# Redesigning a nanobody against type II secretion system protein M

The target is type II secretion system (T2SS) protein M subtype b, from Desulfosoma caldarium: MGVWGRRTRRWTAIAVLATGLWVVWYMVQCAPKMEAASSAEASVNLQKTKQDKLRRQIAKIREDLSHQGQLAEELGRVEQLLLEAKSLDDAASKMQQRLQESFEKAGLQVQAYNVLNPTAWEEIPMAQVEFRLSANPSALAELLKVLEEDEKLIRVESLSVVYRPAKDFPLFVTLRVGTLFVDTTSLKTVLNQASQN

The starting nanobody, numbered sequentially rather than by an antibody scheme: QVQLVESGGGSAQPGGSLRLSCAVSGSKFKIISMGWFRQAPGKQRELVARIDFDKDTINYADSVKGRFTISRDNGWNTVYLQSNSLKPEDSAVYYCNVRLRESDSRWYDFYWGQGTQVTVSS

Predicted complex (target, then binder):
């Protein structure tokens, strides 16, 4: 009883230790870097899905102009997601300021930004800003959280993370973001006129 | 080539004062804002005070309102932080931060000083 049990336990313990050492080696050498990059990619994909959902809601509002009560509710949801802005330039400026404040609170170092030429998303004007950020892995995780949790509709157009050996901030992040510009005053005026007819 | 020169750090007694200065030198740029951040050991870097050059507006962290005063010297691209009523909690490395745009660039760049130590002895 004891001799075989001890011998079998020794072989199983060796296998468990070998597996555990291989897993620890993998976790130390590969997984943290791959996990950080994978988490950034996953968060970008989630934000794209969120933006696509909201795009479909905007298109539905245009179809439902004859449904006054439903349109007022959908307009209210759309207005809550949009930055309040007077122009495309104002939208870019407000997005830049909002995100810079969030990045600083999250522990990222904002290195530079550039206000890009506007573009269009499904024929809706979109303001664009590009950031250059420095981060450590924990700040990168907070960046993804900031982008995911923002109540305003801010689309991530591209996200690039490059490891650069450095003492405090080894991750160099290039982030391009966009926000839609919709004149909600004009939309409210159209909806009010439709409700009176 | 843009350069920042920080000065004015050092040691103070509780209730004492220090005046930090940050001068920007170089050619062909427009300063958008200047300010001060600080980082205590084991803590994240936090904003202390910022002055916007275009809007002439000033923002302070809640922890320093009424004790610290940020000001600028228009002729020299220099910003001062007058730090009064110093507390041991104010001990940190203070970093100057400048947002500027070089004359032939579309980019708004942030430059950081190397940091100056402020130590308030208990």

All structures and binding outcomes here are computed predictions, not measurements.

## R99K, W107E and Y108H

Scoring places R99K, W107E and Y108H, all in CDR3, far below the starting design in predicted binding. Originally, binder Arg99 and Tyr108 hydrogen-bond to target Tyr113, while Trp107 lies across target Ala112, Tyr113, Asn114, Glu130 and Arg132. Glutamate probably covers that patch poorly, but the variant has no reliable pose to inspect.

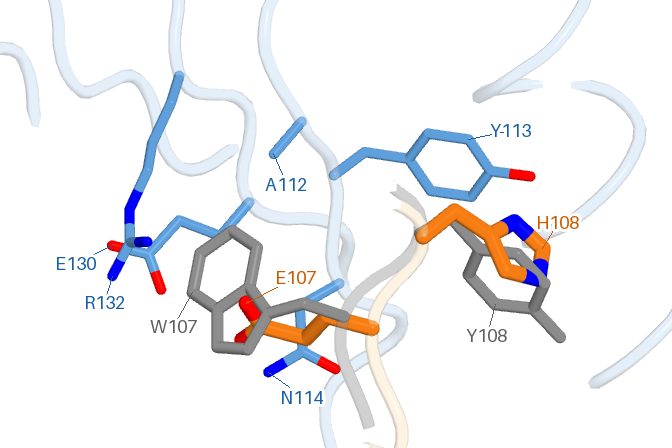
W107E and Y108H overlaid on the earlier pose near target Tyr113 and Arg132, with old side chains gray, new ones orange and target residues blue. These views use one predicted model apiece and draw its polar contacts as dashes; the description keeps to bonds found in a majority of the models.

## R50Y, W107F and F110T

Judged against the starting design, R50Y, W107F and F110T confer much weaker predicted binding. The binder gives up the charge that pairs CDR2's Arg50 with target Glu104, shrinks Trp107, and loses the Phe110 ring that rests against target Gln100 and the Val110 to Tyr113 strand. No convincing pose emerges.

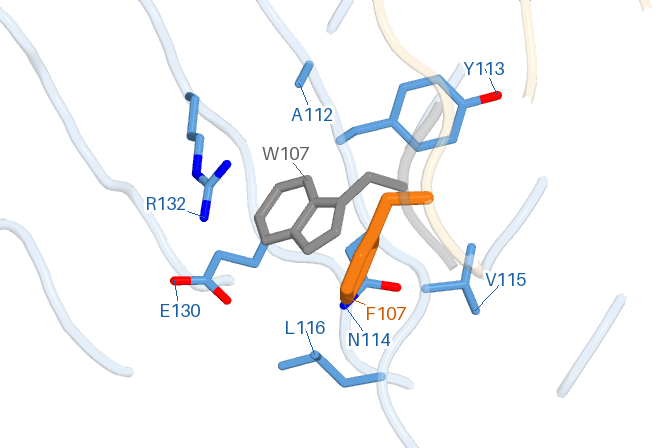
W107F overlaid on the earlier pose near target Tyr113, Asn114 and Arg132.

## F110H

F110H alone yields a far looser predicted binder, with an uncertain pose. Histidine is more polar than phenylalanine and may be a poor stand-in for its packing along the target strand.

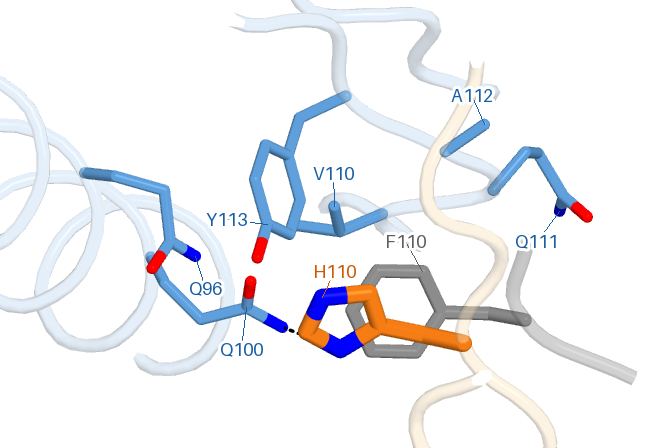
F110H beside target Gln100, Val110 and Tyr113.

## K30I, I32H and F110M

Modelling ranks K30I, I32H and F110M below the starting design. Neither CDR1 position makes steady contact before or after. Binder Met110 keeps the backbone hydrogen bond to target Gln111 and packs against Val110 and Gln111, but no longer reaches Gln100, Ala112 or Tyr113, which may contribute to the drop.

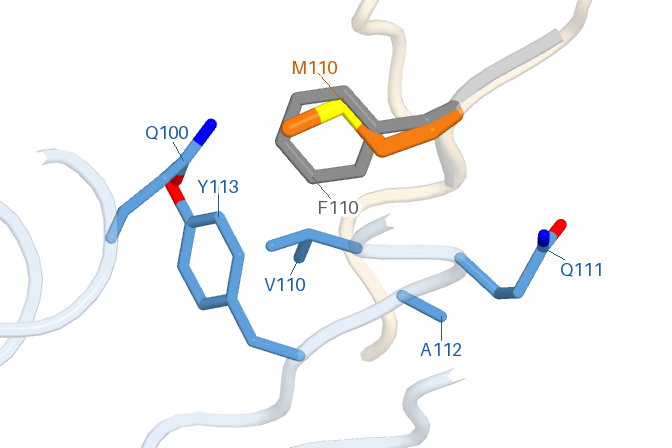
F110M beside target Val110 and Gln111.

## R50K, W107F and Y108E

Compared with the start, R50K, W107F and Y108E greatly diminish predicted binding and leave no dependable pose. Lysine preserves the positive charge at binder position 50, but the other substitutions remove aromatic surface that lay against target Tyr113. Their effects cannot be separated.

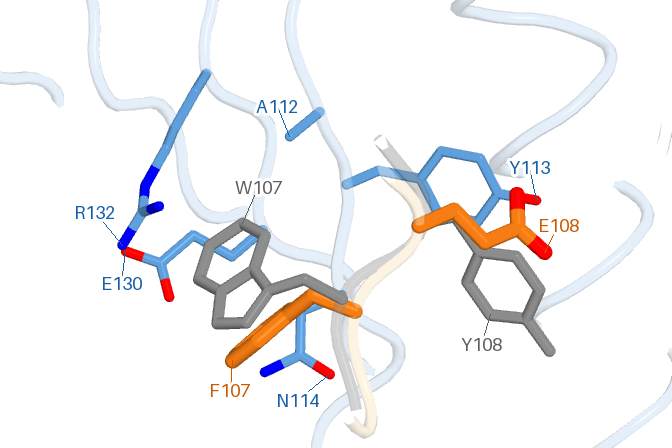
W107F and Y108E overlaid on the earlier pose near target Tyr113 and Glu130.

## R99Q

R99Q, applied to CDR3, yields a tighter predicted binder and becomes the best design so far. Binder Gln99 keeps a hydrogen bond to target Tyr113 but drops arginine's packing against it. A shorter, neutral side chain may sit more comfortably here, though the contacts alone don't explain the gain.

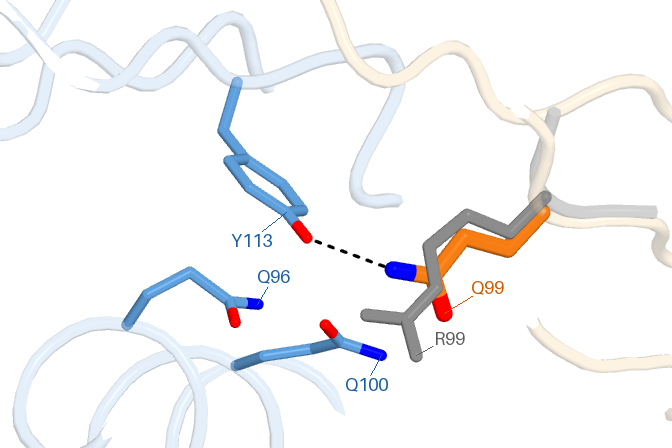
R99Q beside target Gln100 and Tyr113.

## R106E, W107F and F110W

Scoring puts R106E, W107F and F110W far below the best design so far in predicted binding. Beforehand, binder Arg106 hydrogen-bonds to target Asn117 and the Val115 backbone. Glutamate cannot donate such bonds, and two packed rings change size at once. The variant finds no trustworthy pose.

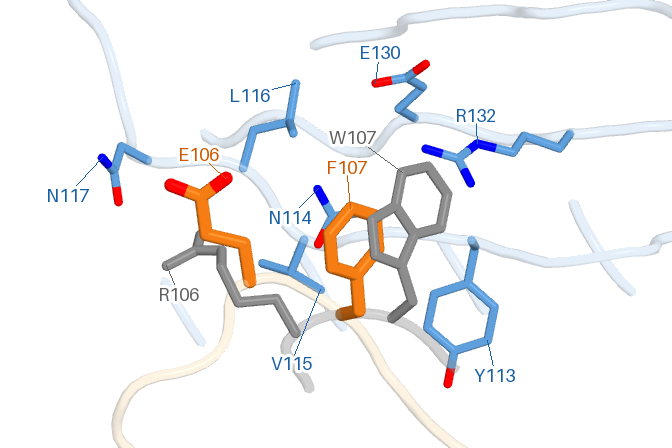
W107F and R106E near target Asn114, Val115 and Asn117.

## F110D

Judged against the best design so far, F110D confers much poorer predicted binding. Binder Asp110 retains the backbone bond to target Gln111 but packs only against Val110 and Gln111, while binder Gln99 trades its hydrogen bond to target Tyr113 for packing. Placing a charge where the ring sat is probably costly.

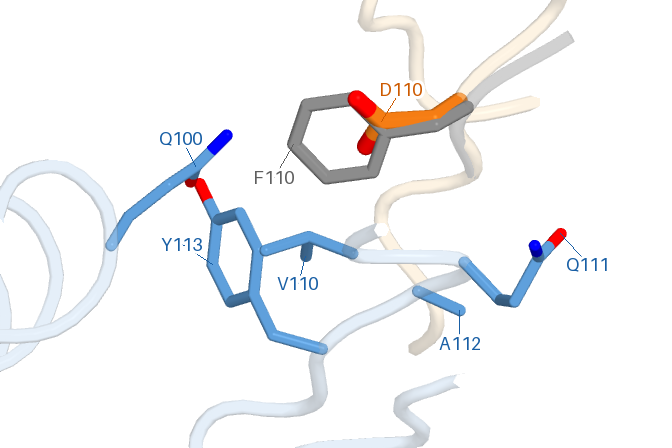
F110D beside target Val110, Gln111 and Tyr113.

## F53K, I58K and F110Q

Together, F53K, I58K and F110Q yield a far looser binder in the model. Neither CDR2 position makes steady contact, before or after. Binder Gln110 keeps only the backbone bond to target Gln111. Other binder residues shift too: Gln99 moves its hydrogen bond from target Tyr113 to Gln100, and Arg106 releases target Val115 and packs against Asn114.

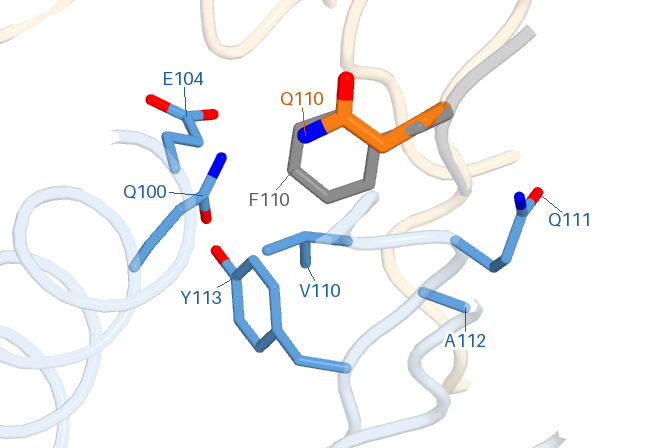
F110Q beside target Gln100 and Gln111.

## D52Y, T57K and D109T

The prediction places D52Y, T57K and D109T above the best design so far, and all three carry forward. Two previously unengaged CDR2 positions now reach the target's helix: Lys57 forms a salt bridge with target Glu101, and Tyr52 grazes target Gln100 and Glu101. Binder position 109 stays in marginal contact. The new charge pair is a plausible contributor, though it isn't tested alone.

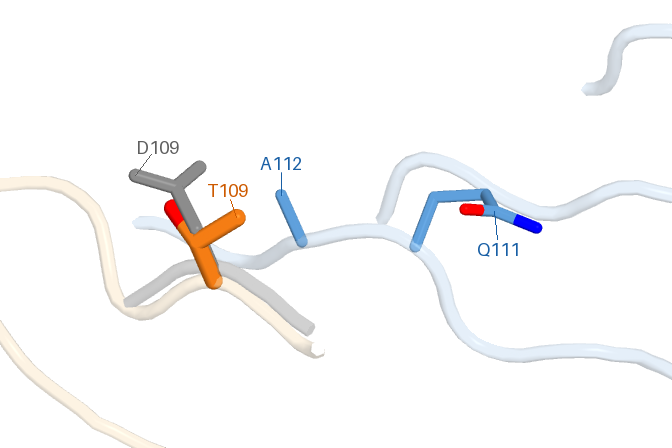
D109T beside target Gln111 and Ala112.

## I32D, T109V and F110N

Against the best design so far, I32D, T109V and F110N confer improved predicted binding, and all are kept. In CDR1, Asp32 now hydrogen-bonds to and packs against target Tyr113. Binder Asn110 loses most of the ring's packing, but keeps the backbone bond to target Gln111 and adds a bond to the target's Val110 backbone.

Binder Val109 remains peripheral, while Tyr52 gains a hydrogen bond to target Gln100 and Asn59 settles against target Glu101. Together, the new contacts may compensate for the missing ring.

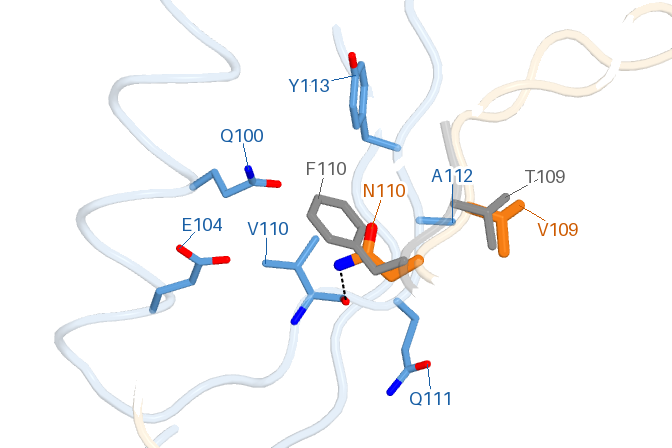
F110N and T109V beside target Val110, Gln111 and Ala112.

## K57E, I58K and N110M

Applied to this binder, K57E, I58K and N110M yield much looser predicted binding. Binder Glu57 loses the salt bridge to target Glu101 and may be repelled by the acidic helix. Met110 replaces the hydrogen bond to target Val110 with packing, and binder Tyr52 and Asn59 lose their new contacts. Position 58 stays unengaged.

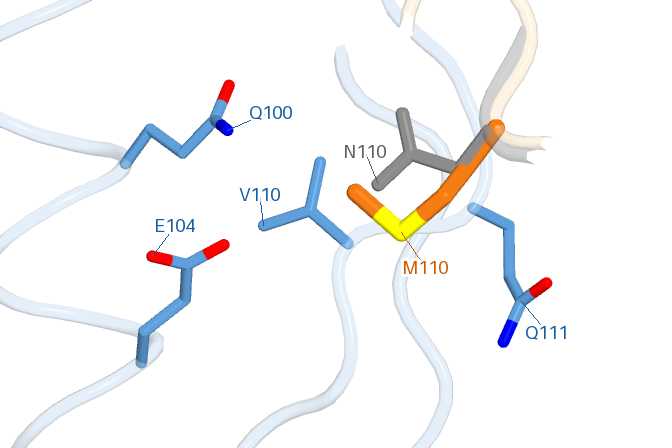
N110M beside target Val110 and Gln111.

## N59L, R106K and N110W

Scoring leaves N59L, R106K and N110W far below the best design so far in predicted binding. The contacts don't explain this: binder Leu59 still meets target Glu101, Lys106 packs against target Asn114, and Trp110 recovers the original phenylalanine's broad packing, though without the hydrogen bond to target Val110. More contact need not mean a better fit.

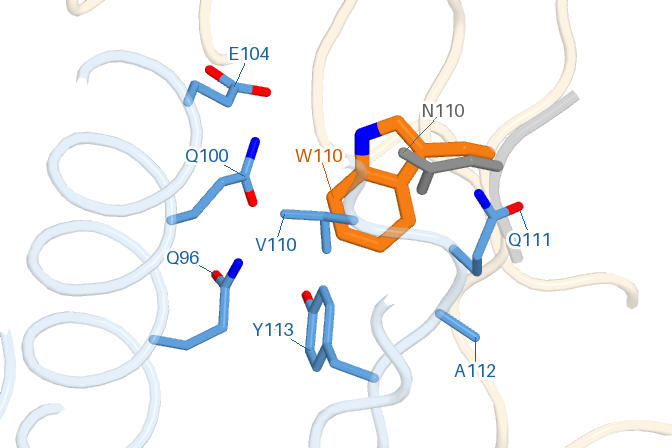
N110W beside target Gln100, Val110 and Tyr113.

## R106Q

Judged against the best design so far, R106Q confers essentially no change in predicted binding and is not kept. By now binder Arg106 only brushes target Tyr113, Asn114 and Asn117, and glutamine still brushes the first two. There is probably little to lose at this position.

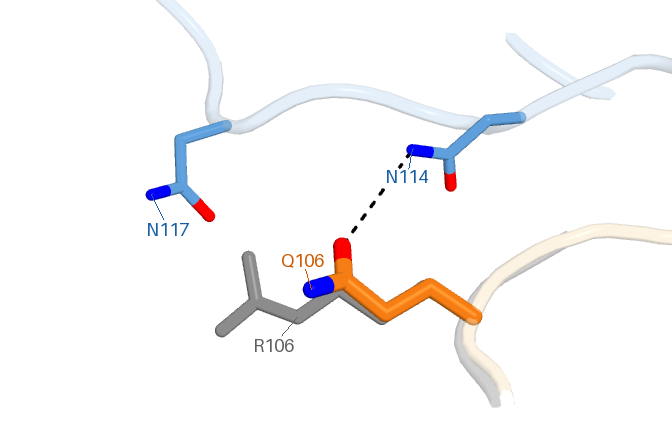
R106Q near target Asn114 and Asn117.

## N110G

N110G yields a binder predicted to be about equivalent to the best design so far, so Asn110 stays. Glycine retains just the backbone bond to target Gln111. Elsewhere, binder Leu47 and Arg50 gain packing against target Glu104, and Gln44 bonds to the target's Asp168 backbone. In this setting the side chain at binder position 110 seems dispensable, perhaps because other contacts adjust.

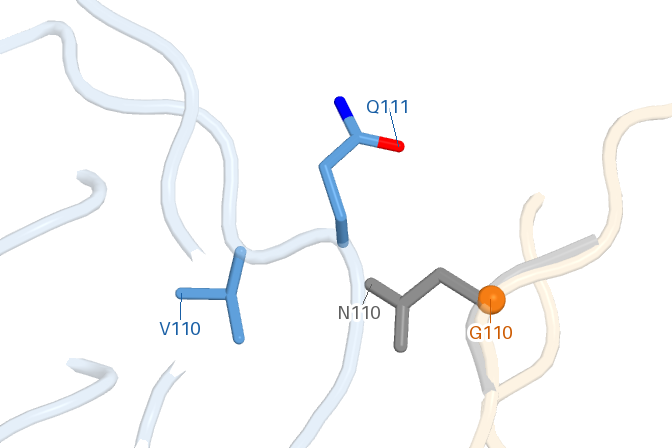
N110G beside target Val110 and Gln111.

## R50L

Modelling ranks R50L far below the best design so far. Binder Arg50's salt bridge to target Glu104 disappears, and the shorter, uncharged leucine makes no lasting contact. As the only substitution, it points to that charge pair as an anchor.

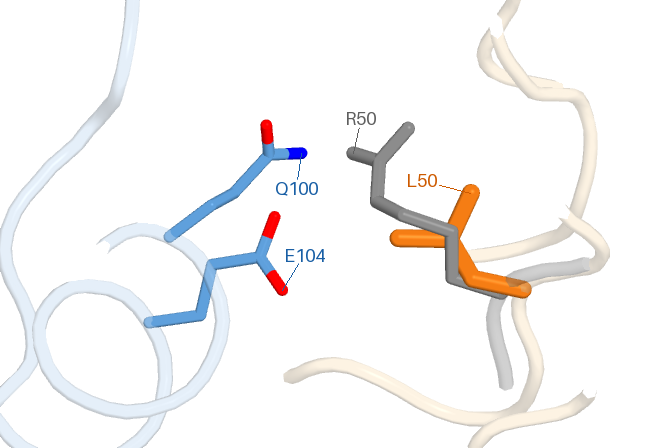
R50L near target Gln100 and Glu104.

## R50F, N59Y and R106N

Relative to the best design so far, R50F, N59Y and R106N sharply diminish predicted binding, with no credible pose. Phenylalanine cannot form the salt bridge to target Glu104, a likely cause given R50L. The bulkier binder Tyr59, at a position facing target Glu101, could also contribute.

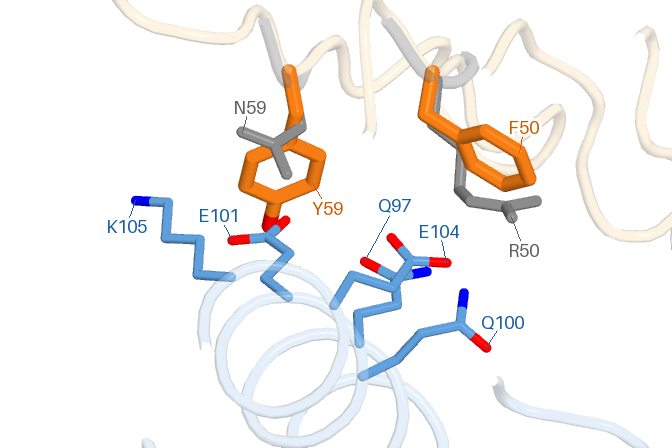
N59Y and R50F overlaid on the earlier pose near target Glu101 and Glu104.

## The final design and what the target wants

The best design overall carries I32D, D52Y, T57K, R99Q, D109V and F110N. It has a confidently modelled interface and is predicted to bind far better than the start.

Its sequence: QVQLVESGGGSAQPGGSLRLSCAVSGSKFKIDSMGWFRQAPGKQRELVARIYFDKDKINYADSVKGRFTISRDNGWNTVYLQSNSLKPEDSAVYYCNVQLRESDSRWYVNYWGQGTQVTVSS

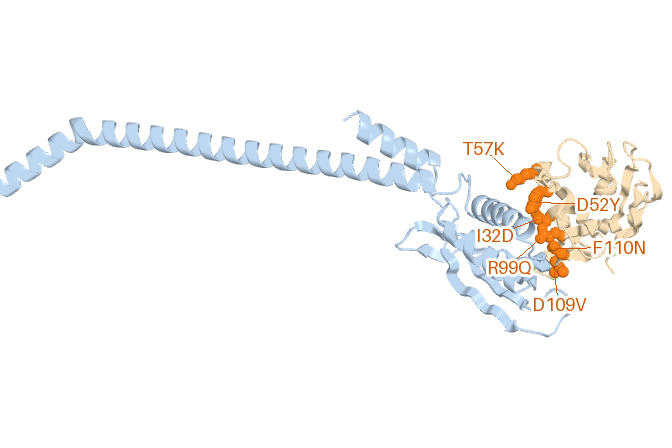
The final complex, with the target pale blue, the binder pale orange and side chains that differ from the start as orange spheres.

The predictions favor positive charges facing the target's acidic helix: most clearly binder Arg50 opposite target Glu104, and probably Lys57 opposite target Glu101. Along the target's strand, they favor backbone pairing from binder positions 108 and 110 to target Tyr113 and Gln111. Binder Trp107 and Tyr108 supply aromatic packing that looks worth keeping, although neither is changed alone. Near target Tyr113, glutamine is preferred to arginine at binder position 99, and Asp32 offers another hydrogen bond, as binder Tyr52 does to target Gln100.

Binder position 110 appears to depend on its surroundings. Phenylalanine serves in the early designs, while asparagine or glycine suffices alongside the added CDR1 and CDR2 contacts. The predictions argue against swapping that phenylalanine for histidine or aspartate, against removing the charge at position 50 and, less directly, against an acid at position 57 or a smaller side chain at 107.